User: The target is the toxin YoeB from Candidatus Uhrbacteria, and the binder is a nanobody.

Target sequence: MPVTIWYAPEFKRDYKKLPDEVKEALKARGLLFQGHPFHPLLKTHKLAGALDGVFAFTVDFRHRVLFRFMGKDVVMLLRVGDHSVYRRR

Starting nanobody: QVQLQESGGGLVQPGGSLRLSCAASGFTFWSYSMYWVRQAPEKGLEWVSTINRGGDDTYYKDSVKGRFTVSRDNAKNTLYLQMNSLKPEDAAQYYCAKIAKATFNLLGSNEDLVYRGQGTQVTVSS

Co-folded model of the target and the binder:
Amino acid sequence: MPVTIWYAPEFKRDYKKLPDEVKEALKARGLLFQGHPFHPLLKTHKLAGALDGVFAFTVDFRHRVLFRFMGKDVVMLLRVGDHSVYRRR
Amino acid sequence: QVQLQESGGGLVQPGGSLRLSCAASGFTFWSYSMYWVRQAPEKGLEWVSTINRGGDDTYYKDSVKGRFTVSRDNAKNTLYLQMNSLKPEDAAQYYCAKIAKATFNLLGSNEDLVYRGQGTQVTVSS
Repeated sequence: MPVTIWYAPEFKRDYKKLPDEVKEALKARGLLFQGHPFHPLLKTHKLAGALDGVFAFTVDFRHRVLFRFMGKDVVMLLRVGDHSVYRRR
Repeated sequence: QVQLQESGGGLVQPGGSLRLSCAASGFTFWSYSMYWVRQAPEKGLEWVSTINRGGDDTYYKDSVKGRFTVSRDNAKNTLYLQMNSLKPEDAAQYYCAKIAKATFNLLGSNEDLVYRGQGTQVTVSS
């Protein structure tokens, strides 16, 4: 049921740059995500186009996490940030 | 005690092929998903491929999809990675891996998430 979370190097770099309040929101949303990746509060959805195969969930009204599945119960967190995260590879 | 031993690495030219093997012991191999991960010098551990316990669901990093094929033989406790069309960016130490624990730790490293062996070196001359 809970997913195992792997971190891309870019995600770690993105995380370090976040304001402290966003880091705290991410810790809370990350725990919810680990137990329930498609919980309605997260608004988890699949992306299209250049980001086909990538998913996003909501950290707060301005910030998102991009991720992909590495297996049924394993995910890779790719990027975190504001709306510009959708333009970064 | 989980034991994983990788083999089959070597030196190849770009476009060449290698087949990696991983001998597993110390756990019930057929009941776990297995992973291939790699590490280039001065880089973190990078996920390459996943295969479920039955061998019928496989997952690949985008840059290797279509070139690498993961498989397993549960009767022999062995995991395989067929690597075709090798590129210089594929050069790395390759490890087979089993997930050690499911944790959410934003300050931790991916290396803490897996049991792995000592690895096998893949070198692509360029």

Where is the binding site?

Expert: It spans target strands carrying T4, W6, Y7 and R68, a loop from M70 to D73, and helices bearing F11, K12, Y15 and K27. Numbering is sequential along each chain, without an antibody scheme. All structures and outcomes here are computed, and none has been measured.

User: Would L107N in the nanobody be expected to raise or lower binding?

Expert: Raise it, the prediction says, so this mutant becomes the parent sequence. In CDR3, leucine only grazes the target's K12, while asparagine brushes both K12 and Y15. Such faint contacts do not explain the gain.

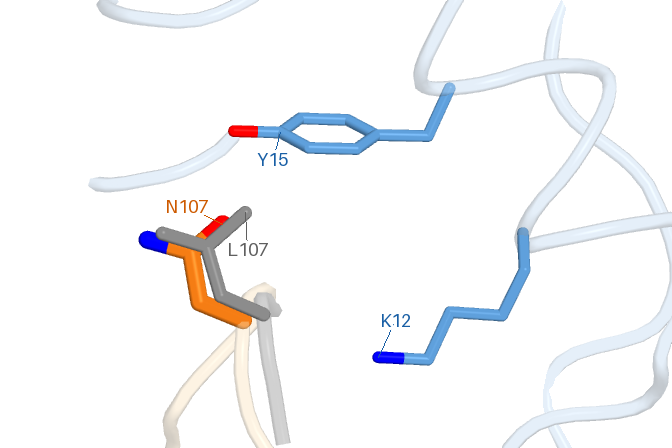
L107N beside target K12 and Y15, with the old side chain gray, the new one orange and target residues blue. In every panel, a dashed line is a polar contact in that particular model; only those that persist from model to model count as bonds in the text.

User: Is the binder improved by I99S?

Expert: It appears not; predicted binding worsens sharply. I99 in CDR3 rests against the target's T4, and with serine there is no reliable bound pose. A small polar side chain probably cannot replace that hydrophobic packing.

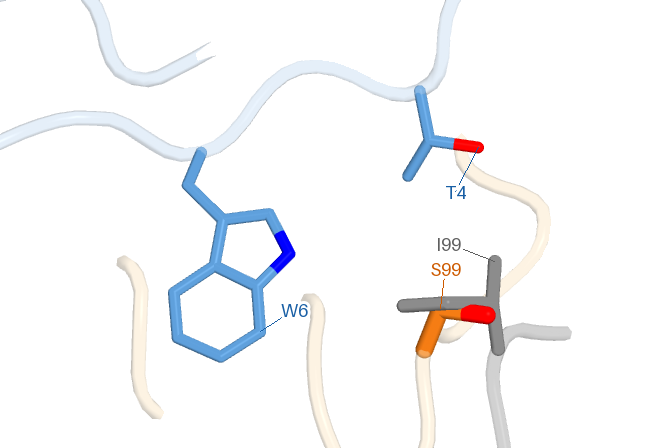
I99S with target T4 and W6.

User: Would N105L be a gain or a loss?

Expert: A large predicted loss. N105 in CDR3 makes a backbone hydrogen bond to the target's Y7, and the mutant cannot be placed with confidence. Leucine has the same backbone atoms, so that contact does not explain the loss; asparagine may help shape the loop.

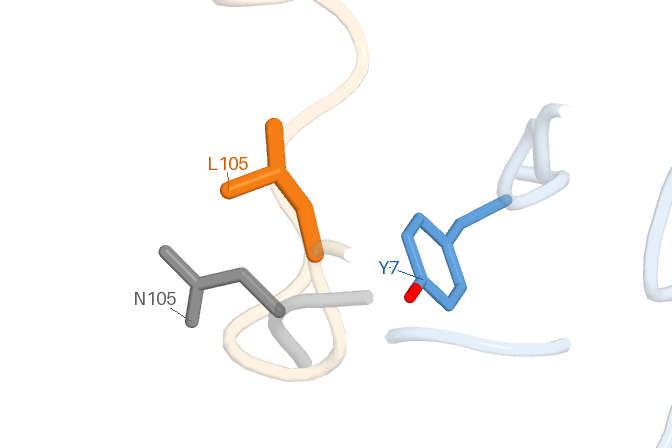
N105L next to target Y7.

User: Relative to the parent sequence, should N110D strengthen or weaken binding?

Expert: It is expected to weaken it. N110 in CDR3 lies against the target's W6 and Y7 and hydrogen-bonds to the Y7 backbone. Aspartate holds no steady contact, perhaps because it lacks the amide's hydrogen-bond donor. The pose shifts: binder L45, W47 and Y59 lose target W6, M76 and M70, respectively. Binder Y35 and Q39 gain contacts with target M70 and E10, but binder K61 approaches the target's R68, another positive charge.

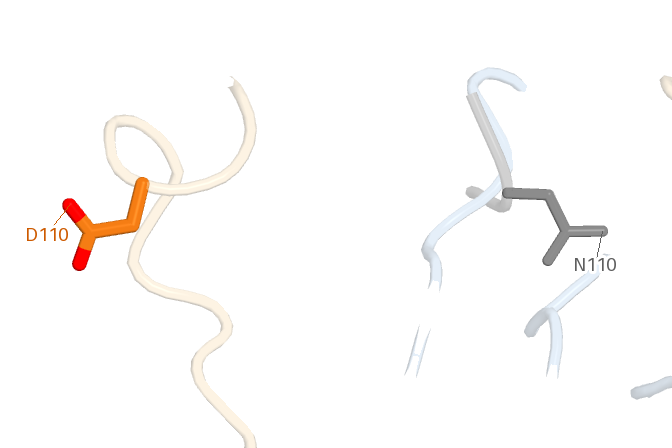
N110D, with the old binder laid onto the new pose and no target residue near enough to draw.

User: Do T50L and L113K together improve the binder?

Expert: Apparently not; modelled binding is far worse. In the parent sequence, T50 in CDR2 hydrogen-bonds to the backbone of target M70, and L113 in CDR3 leans on target W6. The mutant has no dependable pose. Either removing the hydroxyl or putting a charge beside the tryptophan could be responsible.

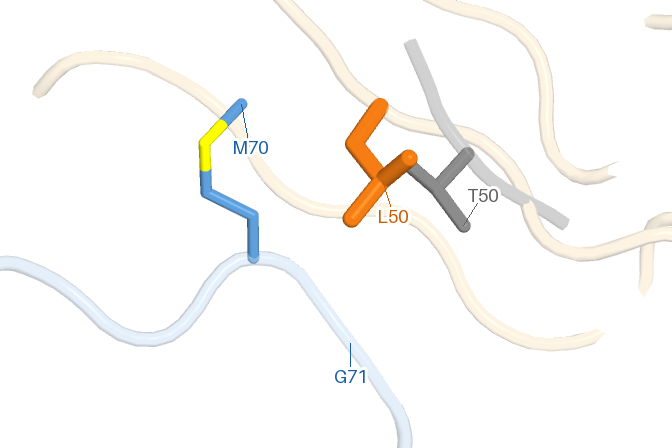
T50L with target M70 and G71.

User: Would Y59N with I99D be a gain or a loss?

Expert: A heavy loss, as computed. Y59 in CDR2 covers the target's M70 and G71 and hydrogen-bonds to the K72 backbone, while I99 meets target T4. No convincing complex forms with the smaller polar replacements. Both probably sacrifice packing, though their effects cannot be separated.

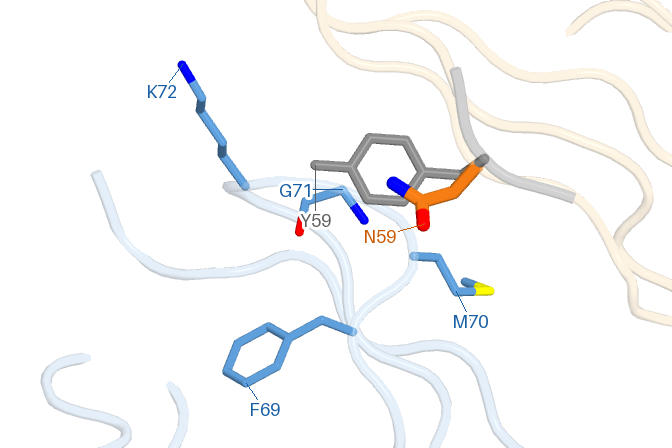
Y59N with target F69, M70, G71 and K72.

User: Is G108E likely to raise or lower binding?

Expert: Lower it, according to the prediction. Glycine and glutamate both make a backbone hydrogen bond from this CDR3 position to the target's K12, so the contacts leave the drop unexplained. The loop may prefer glycine's flexibility.

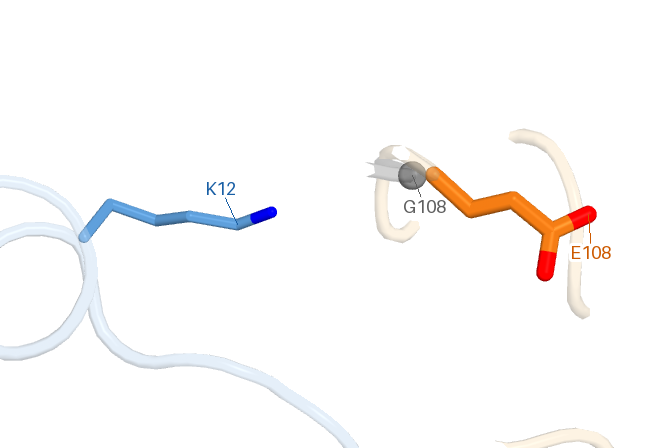
G108E beside target K12.

User: Is the binder better with L106S and L113Y?

Expert: It seems not; predicted binding falls steeply. L106 in CDR3 nestles among the target's F11, Y15, L26 and K27, with a backbone hydrogen bond to K12, and L113 touches target W6. The mutant's placement is uncertain. Serine may leave the helical patch poorly filled, or tyrosine may crowd W6.

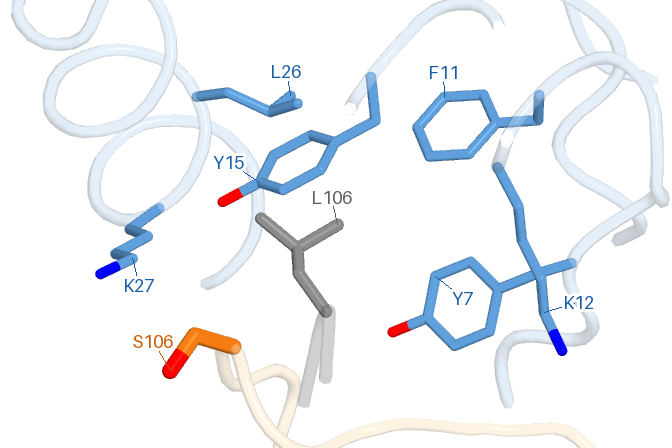
L106S among target Y7, F11, K12, Y15, L26 and K27.

User: Is N110Y a gain or a loss for binding?

Expert: A major loss in the prediction. Asparagine fits against the target's W6 and Y7 and bonds to the Y7 backbone, whereas tyrosine yields no trustworthy pose. Its ring is probably too large to reproduce that short polar link.

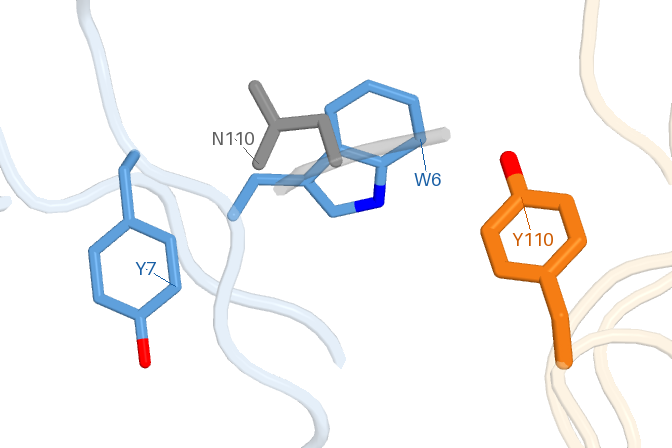
N110Y laid onto the earlier design's pose, with target W6 and Y7.

User: Would Y59W be expected to raise or lower binding?

Expert: Raise it, by a wide predicted margin. Tryptophan keeps tyrosine's contacts with the target's M70 and G71, and trades the hydrogen bond to the K72 backbone for packing against K72. The broader ring plausibly covers this loop better. In the framework, W47 gains contact with target R68, while V37 loses target W6. The parent sequence now carries L107N and Y59W.

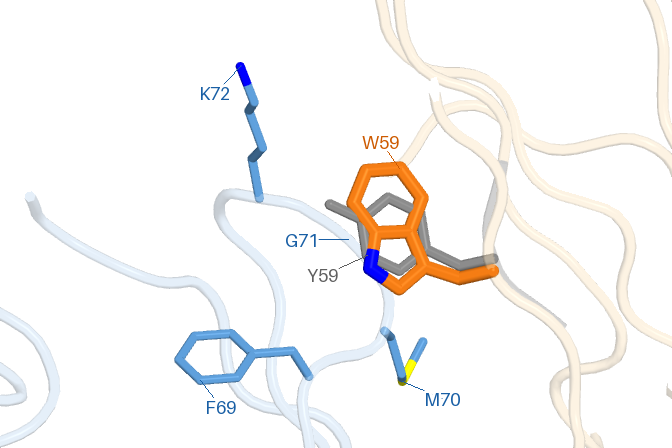
Y59W with target F69, M70, G71 and K72.

User: Does L106D improve on that parent sequence?

Expert: It appears not; computed binding is much weaker. Aspartate contacts the target's Y15 and K27, adding a hydrogen bond and a salt bridge, but gives up leucine's packing with F11 and L26 and its backbone bond to K12. Binder W47 and Y60 also lose target R68, and binder F104 loses target L31. The polar bonds seem a poor exchange for hydrophobic contact.

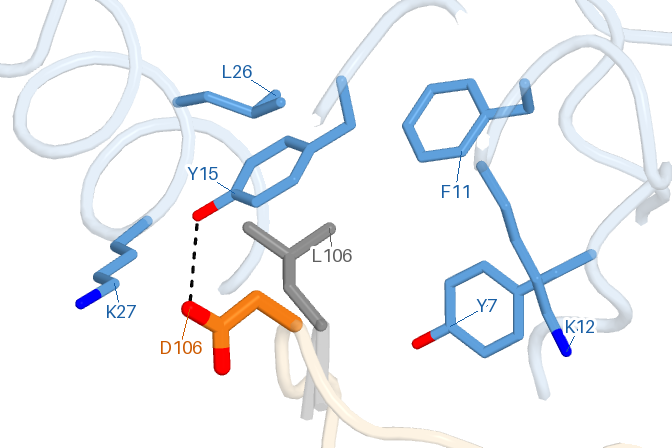
L106D among target Y7, F11, K12, Y15, L26 and K27.

User: Would L113D bring a gain or a loss?

Expert: A severe predicted loss. Leucine sits against the target's T4 and W6 in this parent sequence, and aspartate leaves no well-defined complex. Burying a carboxylate against tryptophan is probably costly.

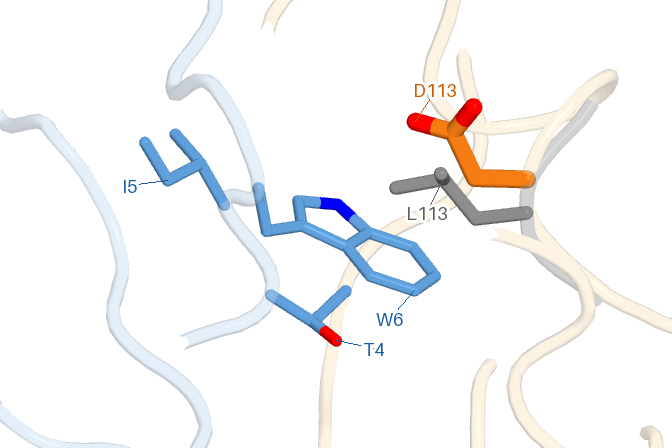
L113D with target T4, I5 and W6.

User: Should binding rise or fall with N110W?

Expert: It is predicted to fall a long way. Asparagine touches the target's W6 and bonds to the Y7 backbone, while the tryptophan mutant finds no reliable pose. Together with aspartate and tyrosine, this suggests that the position needs both small size and a hydrogen-bond donor.

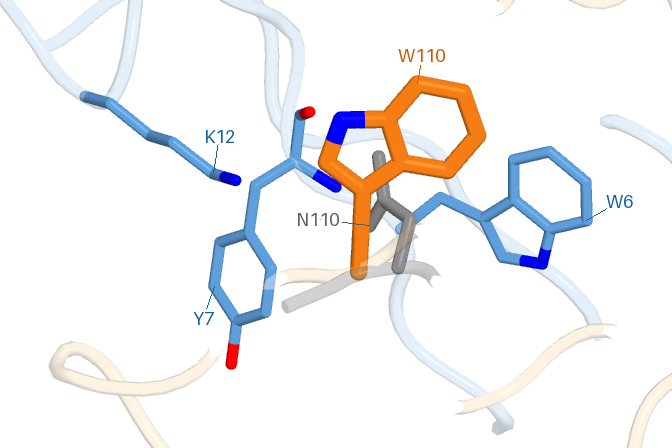
N110W with target W6, Y7 and K12.

User: Is the binder improved by L106E?

Expert: Apparently not; modelled binding worsens. Of leucine's contacts with target F11, K12, Y15, L26 and K27, glutamate retains only Y15, and binder L113 loses target W6. The drop is milder than with aspartate, perhaps because a longer chain can hold its charge farther from the hydrophobic patch.

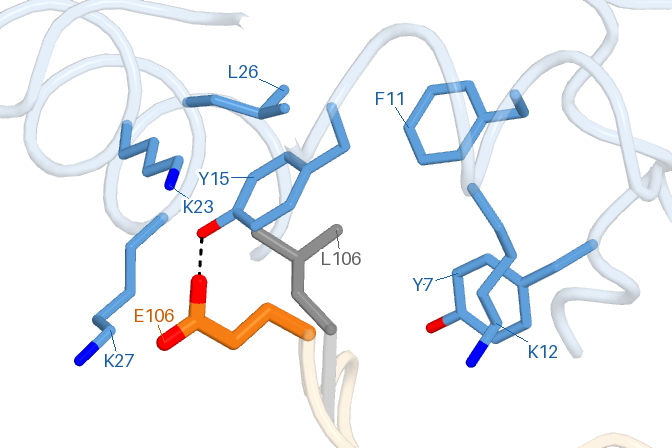
L106E among target Y7, F11, K12, Y15, K23, L26 and K27.

User: Would N105Y count as a gain or a loss?

Expert: A large computed loss. The backbone bond to target Y7 survives, but binder L113 loses target T4 and W6, and binder Y60 loses its backbone bond to target R68. As with leucine here, the harm may be indirect, through the shape of CDR3.

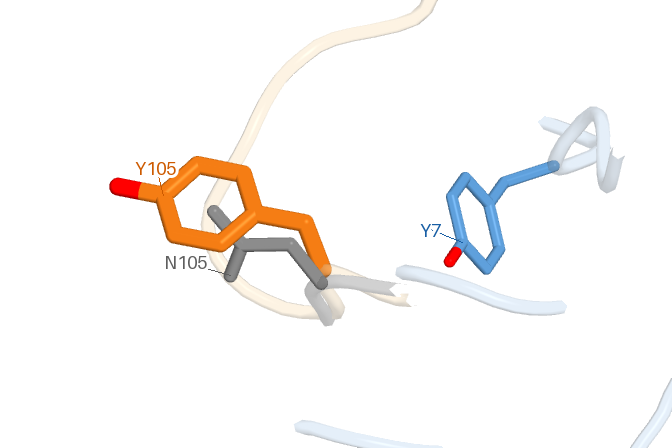
N105Y next to target Y7.

User: Would A100K with L106V raise or lower binding?

Expert: Raise it, in the prediction, and both substitutions are kept. In CDR3, A100 only skims the target's T4, whereas K100 makes a backbone hydrogen bond to it. V106 keeps target F11, Y15 and the backbone bond to K12, but no longer reaches L26 or K27. Binder F104 picks up target L26 while giving up packing with L31 and Q34. Binder I99 gains target T4 and V74, and L113 loses T4. The loop seems to resettle, and neither substitution can be credited alone.

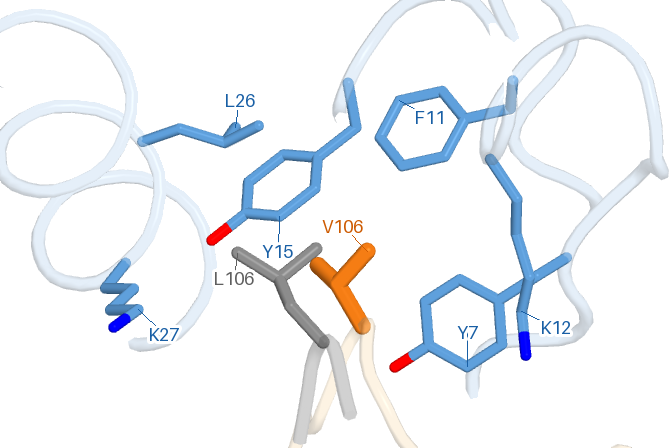
L106V among target Y7, F11, K12, Y15, L26 and K27.

User: Which design ranks best overall?

Expert: The one combining Y59W, A100K, L106V and L107N. It has a confidently modelled interface and is predicted to bind far better than the start.

Final nanobody: QVQLQESGGGLVQPGGSLRLSCAASGFTFWSYSMYWVRQAPEKGLEWVSTINRGGDDTWYKDSVKGRFTVSRDNAKNTLYLQMNSLKPEDAAQYYCAKIKKATFNVNGSNEDLVYRGQGTQVTVSS

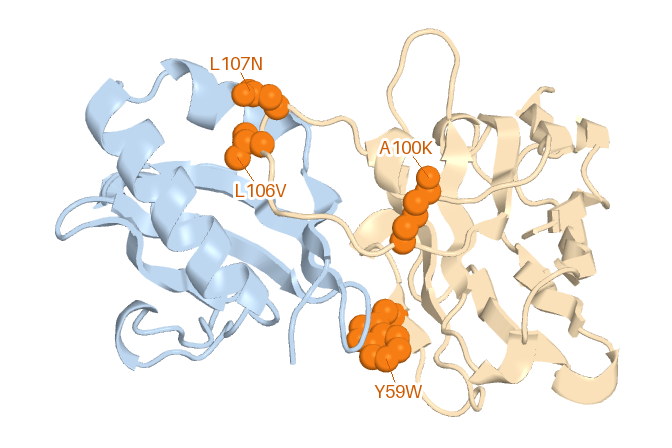
The whole final complex, with the target pale blue, the binder pale orange and side chains that differ from the start as orange spheres.

User: What does this target want from a binder?

Expert: The predictions favor hydrophobic packing supported by backbone hydrogen bonds. At the target's M70 to K72 loop, they favor a broad aromatic at binder position 59, where tryptophan gives the clearest gain. The best design also has binder W47 and T50 against M70, and salt bridges from binder D57 and D62 to target K72 and R68.

Against the target's T4 and W6, they favor aliphatic side chains at binder positions 99 and 113. Binder F104 lies on the helices, and position 106 suits leucine, or valine when paired with K100. Elsewhere in CDR3, they prefer asparagine at 105, 107 and 110, and glycine at 108.

They disfavor acidic residues at 106, 108, 110 and 113, even where a target lysine offers a salt bridge. Also best avoided, by these predictions, are a small polar residue at 99 and bulkier side chains at 105 or 110.